# Variants of an antibody Fv against an XRE family transcriptional regulator

The target, an XRE family transcriptional regulator from Pseudomonadota: MSLTAGQVRAARALLDWSQQKLSEESGVSLATIRRIESPRGPDRSTAPNKEAIRRSLENGGVLFLPKDGQGGAGVRLKK

The starting Fv: VH: QVQLVQSGAEVKKPGASVKVSCKAFGYTFTSKIIHWVRQAPGQGLEWVGWINPGIDATNYAQKFQGRVTMTRDTSISTAYMELSRLRSDDTAVYYCARLRAPLSRLDIWGQGTMVTVSS VL: DIQMTQSPSSVSASVGDRVTIACRASESIDDDLNWYQQRPGKAPQLLIYAASTLESGVPSRFSGSGSGTDFTLTINSLQPEDFATYYCQQSGSVHFTFGGGTKLEIK

Predicted complex (target, then binder):
């Protein structure tokens, strides 16, 4: 499942989470989170790391939206 | 004094399951991820997986996917690792260890639990 | 998974010697590299994290260096209590992996 640097940054912003908070929740190192949020960072990251980040952000209260006929990939609050 | 205390040694037959406990002392149990690492006799360290006890989220090494289940009981600050369909090469000392973030490292380790699988 | 190659697998050295242990990752892990000491019959203990930061209480004769794929643990002025096995471990992935270990024997 695809995850973009922009989606990660936007999801953190929606939750008001620092990169440190995301690291604590996901178990992913701070260096890796910084790299994933850099341009094209997710392309160089392992699937387990991306899954861990996605799961933590979803558990925190966001929903990731795929590209579809109505818009590009995005993120929104679940409630 | 931060400490992880594990359950005692186990002897099991092939095909059985084992459940190892890891009780946390001296810190807020739900605030830190717990990793499980095993070591077969005379061998190196092998990562099994982790649990985030605050949100009950888990991540398992691919080798153990489908055989391992990690759970916790927050009321007694205890994490568990259950390994099913045991075989002789699961004989190992199983450690729990606490993750420190954001500079990910295993700073506190339990004393280890020997699990012996024999016919 | 990220493979960790540790060398040598064993080393014999005398008290007072300088010992160097190498660890190589199969892909870049930035500075997400930890070192552990395991004495016989005991659980591993954290020595160094983030490649070069000493854990509290670790003697200054231990040092770590490197970034990316190549890392080194150095023990200056080896002491009798340093007889142990040393493991590197990467945390660049949530799927942790360990090096094969280096057994340090003191003569």
């Amino acid at each position: 499942m695809s995850l973009t640097a922009g989606q990660v940054r936007a999801a953190r912003a929606l939750l008001d989470w620092s990169q440190q908070k995301l690291s604590e929740e996901s178990g992913v190192s701070l260096a890796t989170i910084r790299r994933i949020e850099s341009p094209r960072g997710p392309d160089r990251s392992t699937a387990p790391n991306k899954e861990a980040i996605r799961r933590s952000l979803e558990n925190g209260g966001v929903l990731f939206l795929p590209k579809d006929g109505q818009g590009g990939a995005g993120v929104r609050l679940k409630k | 004094q931060v400490q992880l205390v594990q359950s005692g040694a186990e002897v099991k037959k092939p095909g059985a399951s084992v459940k190892v406990s890891c009780k946390a002392f001296g810190y807020t149990f739900t605030s830190k991820i717990i990793h499980w690492v095993r070591q077969a006799p005379g061998q190196g360290l092998e990562w099994v997986g982790w649990i985030n006890p605050g949100i009950d989220a888990t991540n398992y090494a691919q080798k153990f996917q489908g055989r391992v289940t990690m759970t916790r009981d927050t009321s007694i600050s205890t994490a568990y690792m259950e390994l099913s369909r045991l075989r002789s090469d699961d004989t190992a000392v199983y450690y729990c260890a606490r993750l420190r973030a954001p500079l990910s490292r295993l700073d506190i380790w339990g004393q280890g639990t020997m699990v012996t699988v024999s016919s | 998974d990220i493979q960790m190659t540790q060398s040598p697998s064993s080393v014999s050295a005398s008290v007072g010697d300088r010992v160097t242990i190498a660890c190589r990752a199969s892909e870049s892990i930035d500075d997400d590299l930890n070192w552990y000491q395991q004495r016989p019959g005991k659980a591993p203990q954290l020595l160094i994290y983030a490649a070069s930061t000493l854990e509290s209480g670790v003697p200054s004769r231990f040092s770590g260096s490197g970034s990316g794929t190549d890392f080194t643990l150095t023990i200056n002025s080896l002491q009798p209590e340093d007889f142990a096995t040393y493991y590197c471990q990467q945390s660049g992935s949530v799927h942790f992996t360990f090096g094969g270990g280096t057994k340090l024997e003191i003569k």

Residues are numbered sequentially along each chain, not by an antibody scheme, and binder residues are marked VH or VL. Nothing here has been measured: all structures and effects on binding are computed predictions.

## The site

The site centres on the target's Gly27–Val28–Ser29 loop and its flanking helices, and extends to the helix running from Pro48 to Asn59.

In CDR-H3, VH Leu99 rests on target Gly27 and VH Ala101 on Glu24. VH Pro102 lies against Gln20 and Leu30, sharing a backbone hydrogen bond with the latter. CDR-H2 reaches target Glu25, Arg55 and Asn59. CDR-L1 presents aspartates to target Ser29 and Arg35, while CDR-L3 meets Val28, Thr32, Pro48, Asn49 and Ala52.

Each variant is built on and compared with the baseline, the best design so far.

## VH A101H / VL D32H

When A101H/D32H is applied, contact with the target should weaken sharply. In the baseline, VH Ala101 sits against target Glu24, and VL Asp32 hydrogen-bonds to target Ser29. Imidazole rings might crowd the first contact or disturb the second, but the variant has no reliable bound structure to show which. The starting design remains the baseline.

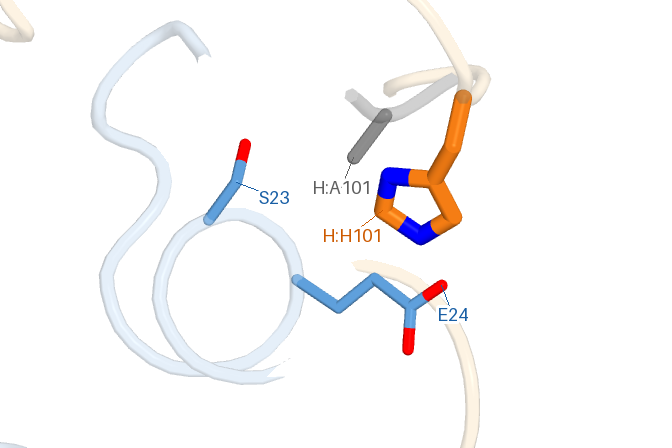
VH A101H laid onto the baseline pose near target Ser23 and Glu24, with the old side chain gray, the new one orange and target residues blue. Throughout, dashed lines are the polar contacts of just the one model drawn; a bond that most other predictions lack is treated as absent in the text.

## VH I55P / VL S93D

The binder bearing I55P/S93D is predicted to engage the target more tightly than the baseline does. VH Pro55 touches target Asn59, as isoleucine does. VL Ser93 only grazes target Thr46, Pro48 and Asn49, whereas aspartate hydrogen-bonds to Thr46 and lies against both Thr46 and Pro48.

A carboxylate reaches farther than a serine hydroxyl and is a good acceptor for threonine. That plausibly helps, though this pair cannot apportion the credit. Both changes enter the baseline.

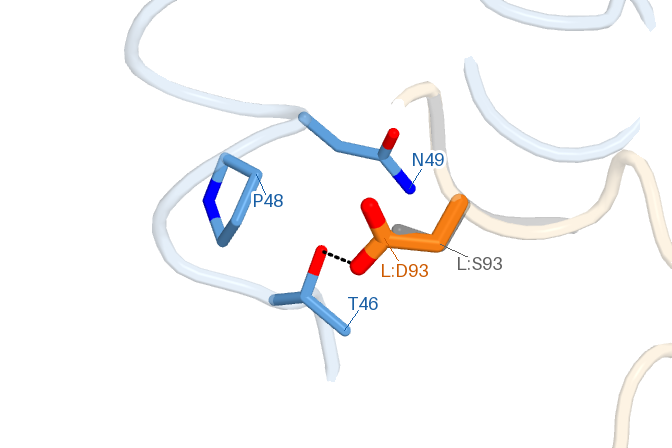
VL S93D with target Thr46, Pro48 and Asn49.

## VH A101Q / VL D93S

Once A101Q/D93S is introduced, the Fv is expected to become a weaker binder. VH Gln101 keeps alanine's contact with target Glu24 and adds hydrogen bonds to Ser23 and to the backbones of Ser23 and Val28. Meanwhile, VL Ser93 gives up the bond to target Thr46.

The new bonds apparently fail to cover that loss, perhaps because immobilizing and desolvating a glutamine has its own cost. The baseline stands.

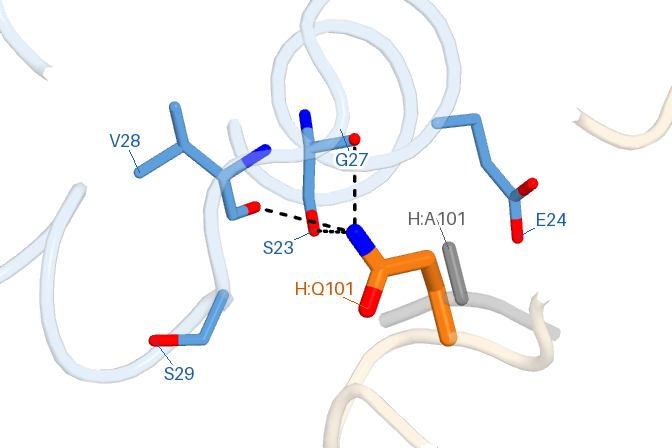
VH A101Q with target Ser23, Glu24 and Gly27 to Ser29.

## VH A101F / VL G92S/V94L

With A101F/G92S/V94L applied, predicted binding weakens greatly. In the baseline, VL Val94 nestles among target Val28, Pro48 and Ala52, and the backbone of VL Gly92 hydrogen-bonds to Thr32 and Asn49. Together with VH Ala101, these are small residues at close quarters, and each change adds bulk. Crowding is a reasonable inference, although the variant cannot be placed on the target with confidence. None of the changes is kept.

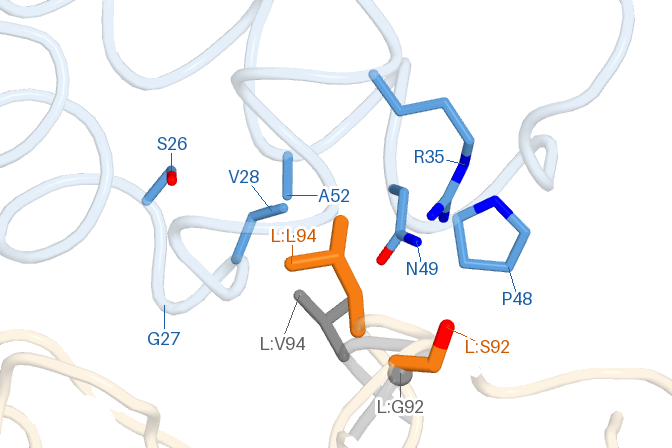
VL V94L and G92S laid onto the baseline pose near target Val28, Arg35, Pro48, Asn49 and Ala52.

## VH T58Q/A101F / VL V94L

The binder bearing T58Q/A101F/V94L is modelled as engaging the target far less tightly than the baseline, and no dependable complex emerges. VH Thr58 bonds to target Arg55 through its backbone, which glutamine could in principle also do. Suspicion therefore leans toward the changes shared with the previous variant, VH A101F and VL V94L, without separating them. The baseline is unchanged.

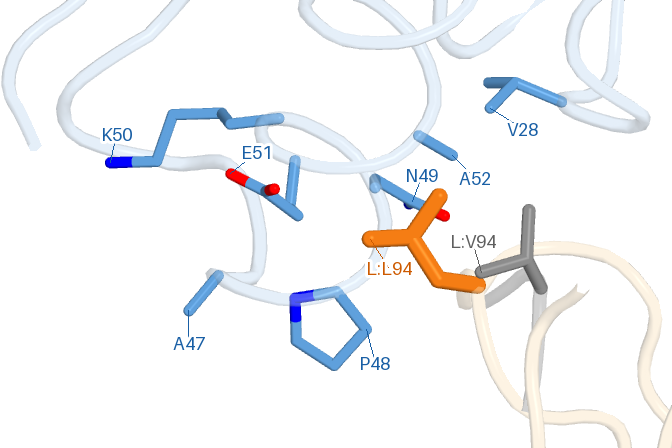
VL V94L laid onto the baseline pose beside target Val28 and Ala47 to Ala52.

## VH N52T / VL V94L

Once N52T/V94L is introduced, the Fv becomes a much weaker binder in the prediction. VH Asn52 normally hydrogen-bonds to the backbone of target Glu25, which the shorter threonine may not reach. Leucine at VL 94 extends farther than valine and could push its own backbone away from its bonding partner, target Asn49.

The bound arrangement is uncertain, so both explanations are tentative. Note, however, that this large loss occurs with VH Ala101 intact. Both changes are dropped.

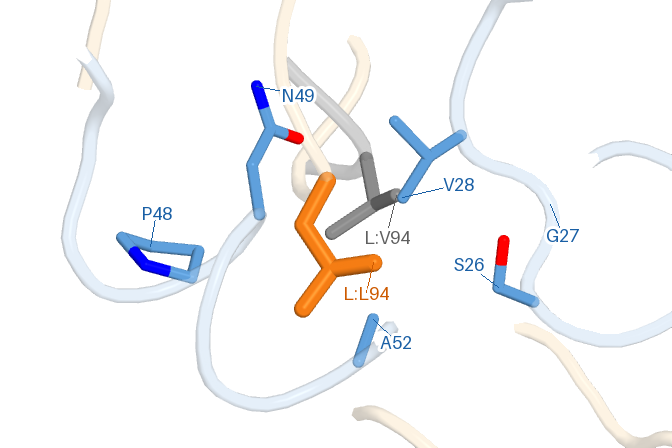
VL V94L laid onto the baseline pose near target Val28, Pro48, Asn49 and Ala52.

## VH I33H/L103P/S104A

When I33H/L103P/S104A is applied, binding is expected to weaken severely. VH Ile33 only brushes target Glu24 to Gly27, VH Ser104 skims Gly27 to Ser29, and VH Leu103 makes no lasting contact.

These contacts do not explain the loss, and the new ones cannot be assigned. One possibility is that a proline directly after VH Pro102 distorts CDR-H3, since proline restricts the backbone and removes its amide hydrogen. The baseline holds.

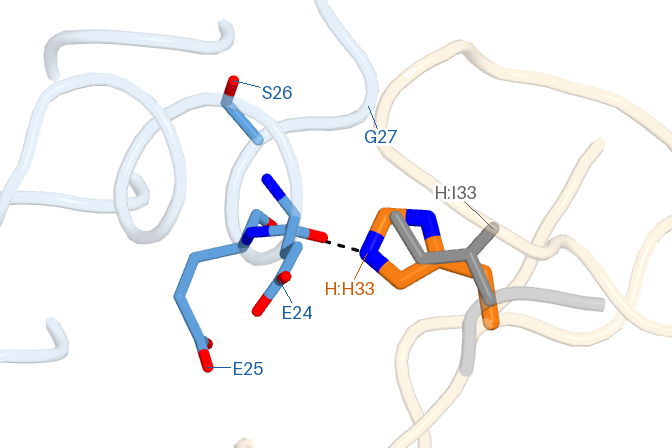
VH I33H with target Glu24, Glu25, Ser26 and Gly27.

## VH N59W / VL D32V

The binder bearing N59W/D32V is predicted to engage the target about as tightly as the baseline. VH Asn59 hardly reaches target Ala52 and Arg55, whereas tryptophan spreads over Pro48, Glu51, Ala52 and Arg55. VL Val32 still touches target Ser29 but loses aspartate's hydrogen bond.

Elsewhere, VH Ser104 settles against target Ser29 and bonds to its backbone, while VL Asp93 leaves target Pro48. Gains and losses seem to cancel, and neither change is carried forward.

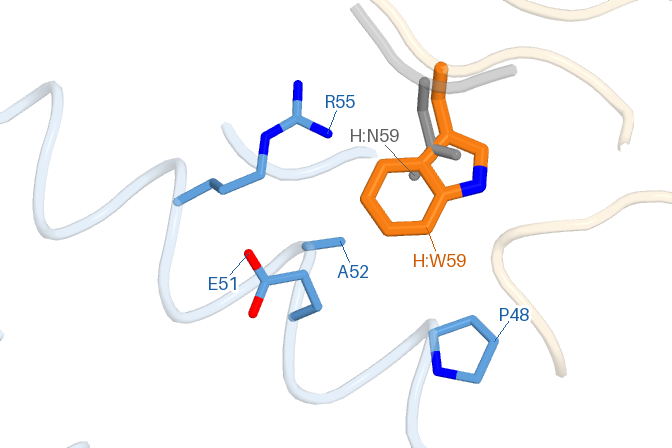
VH N59W with target Pro48, Glu51, Ala52 and Arg55.

## VL G92D/V94L

Once G92D/V94L is introduced, the Fv is computed to be a far weaker binder, with no well-defined bound position. VL Gly92 and Val94 both hold target Asn49 through their backbones, which requires a close approach. Adding a charged side chain to one and lengthening the other may prevent this. Every variant containing V94L has fared badly, though always alongside other changes. The baseline stays.

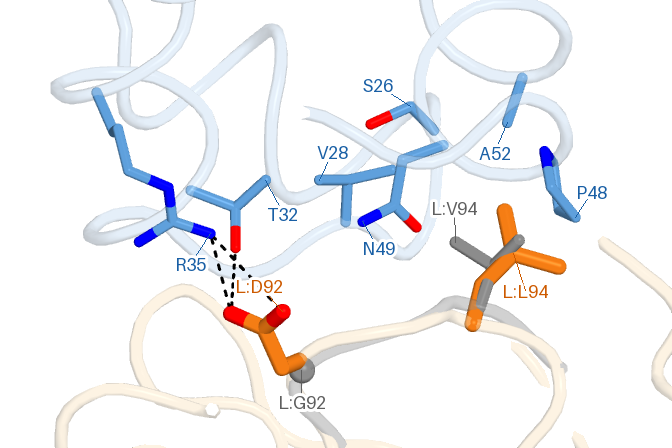
VL V94L and G92D with target Val28, Thr32, Arg35, Pro48, Asn49 and Ala52.

## VL D93S

When D93S is applied alone, the modelled hold on the target weakens. VL Ser93 loses the hydrogen bond to target Thr46 and the close fit against Thr46 and Pro48, leaving only glancing contact with Thr46 and Asn49.

This single change isolates the value of aspartate, and suggests that the earlier A101Q/D93S loss need not involve the glutamine. The baseline keeps VL Asp93.

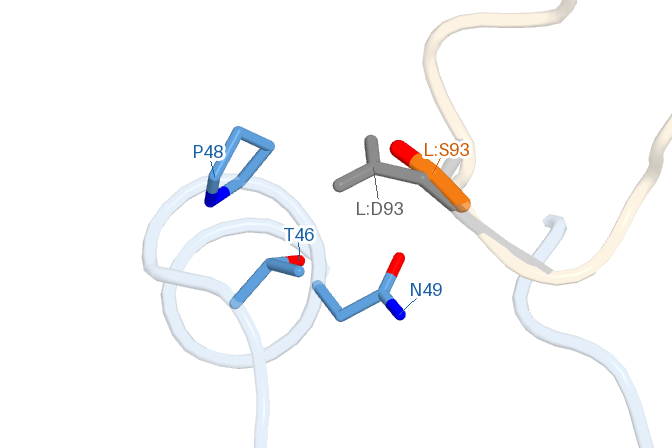
VL D93S with target Thr46, Pro48 and Asn49.

## VH P55D/T58W / VL G92E

The binder bearing P55D/T58W/G92E is expected to engage the target much less tightly than the baseline. VH Asp55 puts a charge where proline touches target Asn59, and VH Trp58 adds a large ring where the backbone bonds to Arg55. VL Glu92 replaces the glycine next to target Thr32 and Asn49.

Without a trustworthy structure, any of these could be responsible, although serine and aspartate at VL 92 also accompany large losses. The variant is set aside.

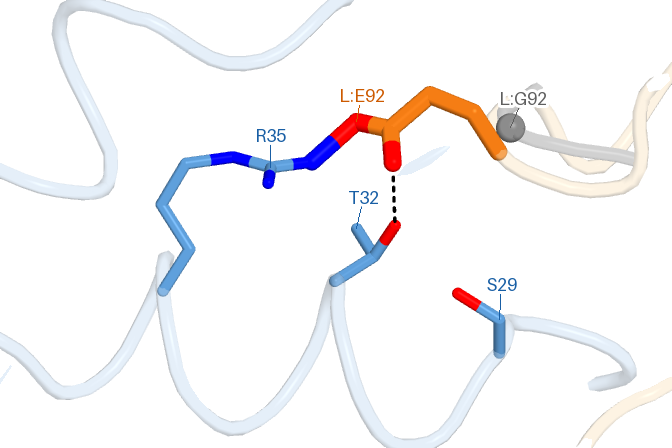
VL G92E with target Ser29, Thr32 and Arg35.

## VL D30E

Once D30E is introduced, the Fv is predicted to be neither an appreciably tighter nor a weaker binder. Aspartate and glutamate at VL 30 both form a salt bridge with target Arg35. The long, flexible arginine presumably accommodates the extra methylene, so either acid serves. The baseline retains aspartate.

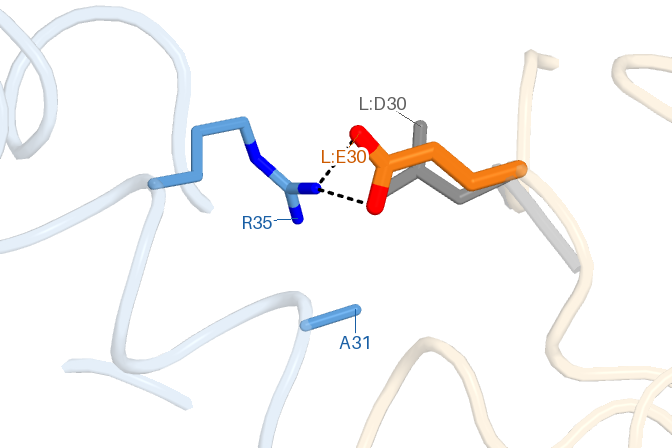
VL D30E with target Ala31 and Arg35.

## VH G54K/P55I / VL H95S

When G54K/P55I/H95S is applied, predicted binding strengthens. VH Gly54 has no persistent target contact, but lysine forms a salt bridge with target Glu25, despite also approaching the positively charged Lys21. The restored VH Ile55 touches target Arg55 as well as Asn59. VL Ser95 largely gives up histidine's contact with target Pro48.

Neighbours adjust too. VH Trp50 meets target Ala52, VH Ala57 meets Arg55, and VH Ser104 bonds to the Gly27 backbone, while VL Asp93 slips off Pro48. The salt bridge is an attractive explanation, but the gain belongs to all three changes together, and all enter the baseline.

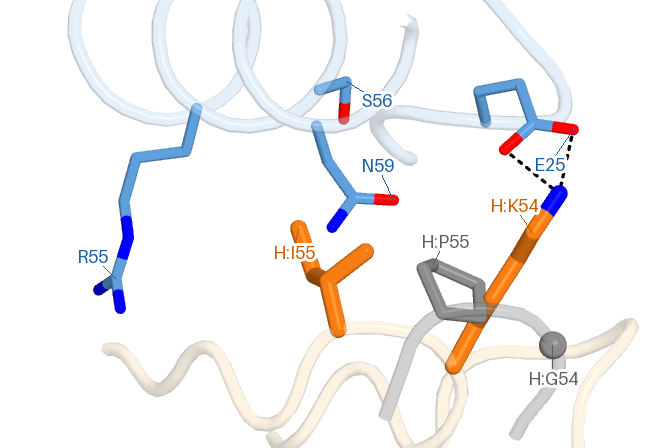
VH P55I and G54K with target Glu25, Arg55, Ser56 and Asn59.

## VH S104I

The binder bearing S104I is computed to engage the target more tightly than the baseline does. VH Ser104 bonds to the backbone of target Gly27 and touches Ser29. Isoleucine forfeits that bond but lies along Gly27, Val28 and Ser29. VH Ala101 also gains contact with target Ser23, while VH Leu99 loses Gly27.

Covering this loop with a nonpolar side chain appears to be worth more than a hydrogen bond that water could also supply. The change joins the baseline.

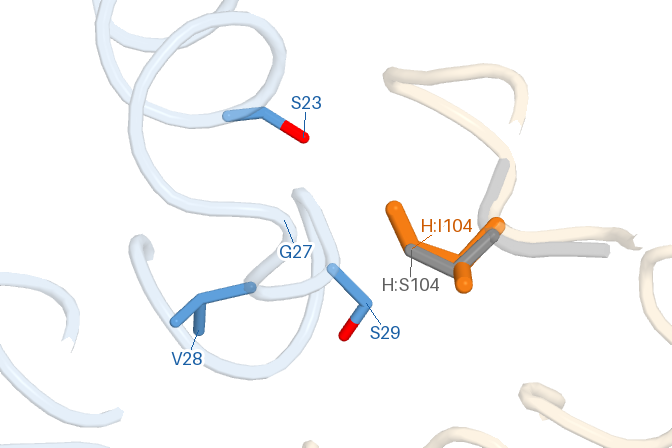
VH S104I with target Ser23, Gly27, Val28 and Ser29.

## VL D31A/V94W/S95V

Once D31A/V94W/S95V is introduced, the Fv is expected to become a far weaker binder, and its placement on the target is unresolved. VL Asp31 and Ser95 make only marginal contact, with target Ala31 and Pro48 respectively. Tryptophan in valine's place among target Val28, Pro48 and Ala52 is thus the likeliest problem, consistent with the leucine variants, though it is not isolated. The baseline is retained.

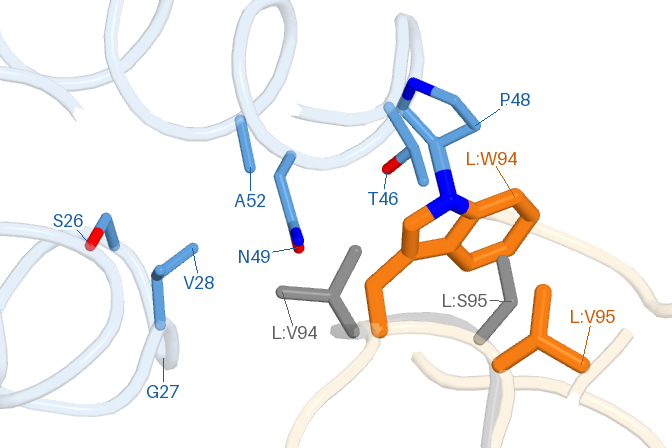
VL V94W and S95V with target Val28, Thr46, Pro48, Asn49 and Ala52.

## The final design: VH G54K/S104I / VL S93D/H95S

The best design overall is the baseline reached with VH S104I: VH: QVQLVQSGAEVKKPGASVKVSCKAFGYTFTSKIIHWVRQAPGQGLEWVGWINPKIDATNYAQKFQGRVTMTRDTSISTAYMELSRLRSDDTAVYYCARLRAPLIRLDIWGQGTMVTVSS VL: DIQMTQSPSSVSASVGDRVTIACRASESIDDDLNWYQQRPGKAPQLLIYAASTLESGVPSRFSGSGSGTDFTLTINSLQPEDFATYYCQQSGDVSFTFGGGTKLEIK

It ranks far above the start in predicted binding, and its interface is modelled with confidence.

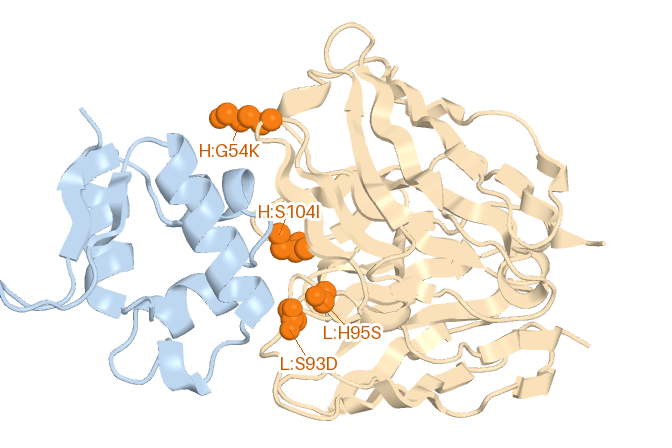
The final complex, with the target pale blue, the binder pale orange and the side chains that differ from the start as orange spheres.

## What this target wants from a binder

At the centre, the predictions favor fitted nonpolar side chains: VH Ile104 over the target's Gly27–Ser29 loop, and VL Val94 among Val28, Pro48 and Ala52. They also favor keeping glycine at VL 92, whose backbone bonds to target Thr32 and Asn49. VH Pro102 on target Leu30, VH Asn52 on Glu25 and VL Asp32 on Ser29 persist from the start, though none is tested alone.

Around this centre, the predictions favor aspartate at VL 93 for target Thr46 and accept either acid at VL 30 for Arg35. Lysine at VH 54, facing target Glu25, is favored in combination with VH Ile55 and VL Ser95.

They argue against larger residues at VL 92 and 94, aromatic rings at VH 101, and possibly proline at VH 103. Each of these warnings rests on combined changes, with the most repeated evidence at VL 94.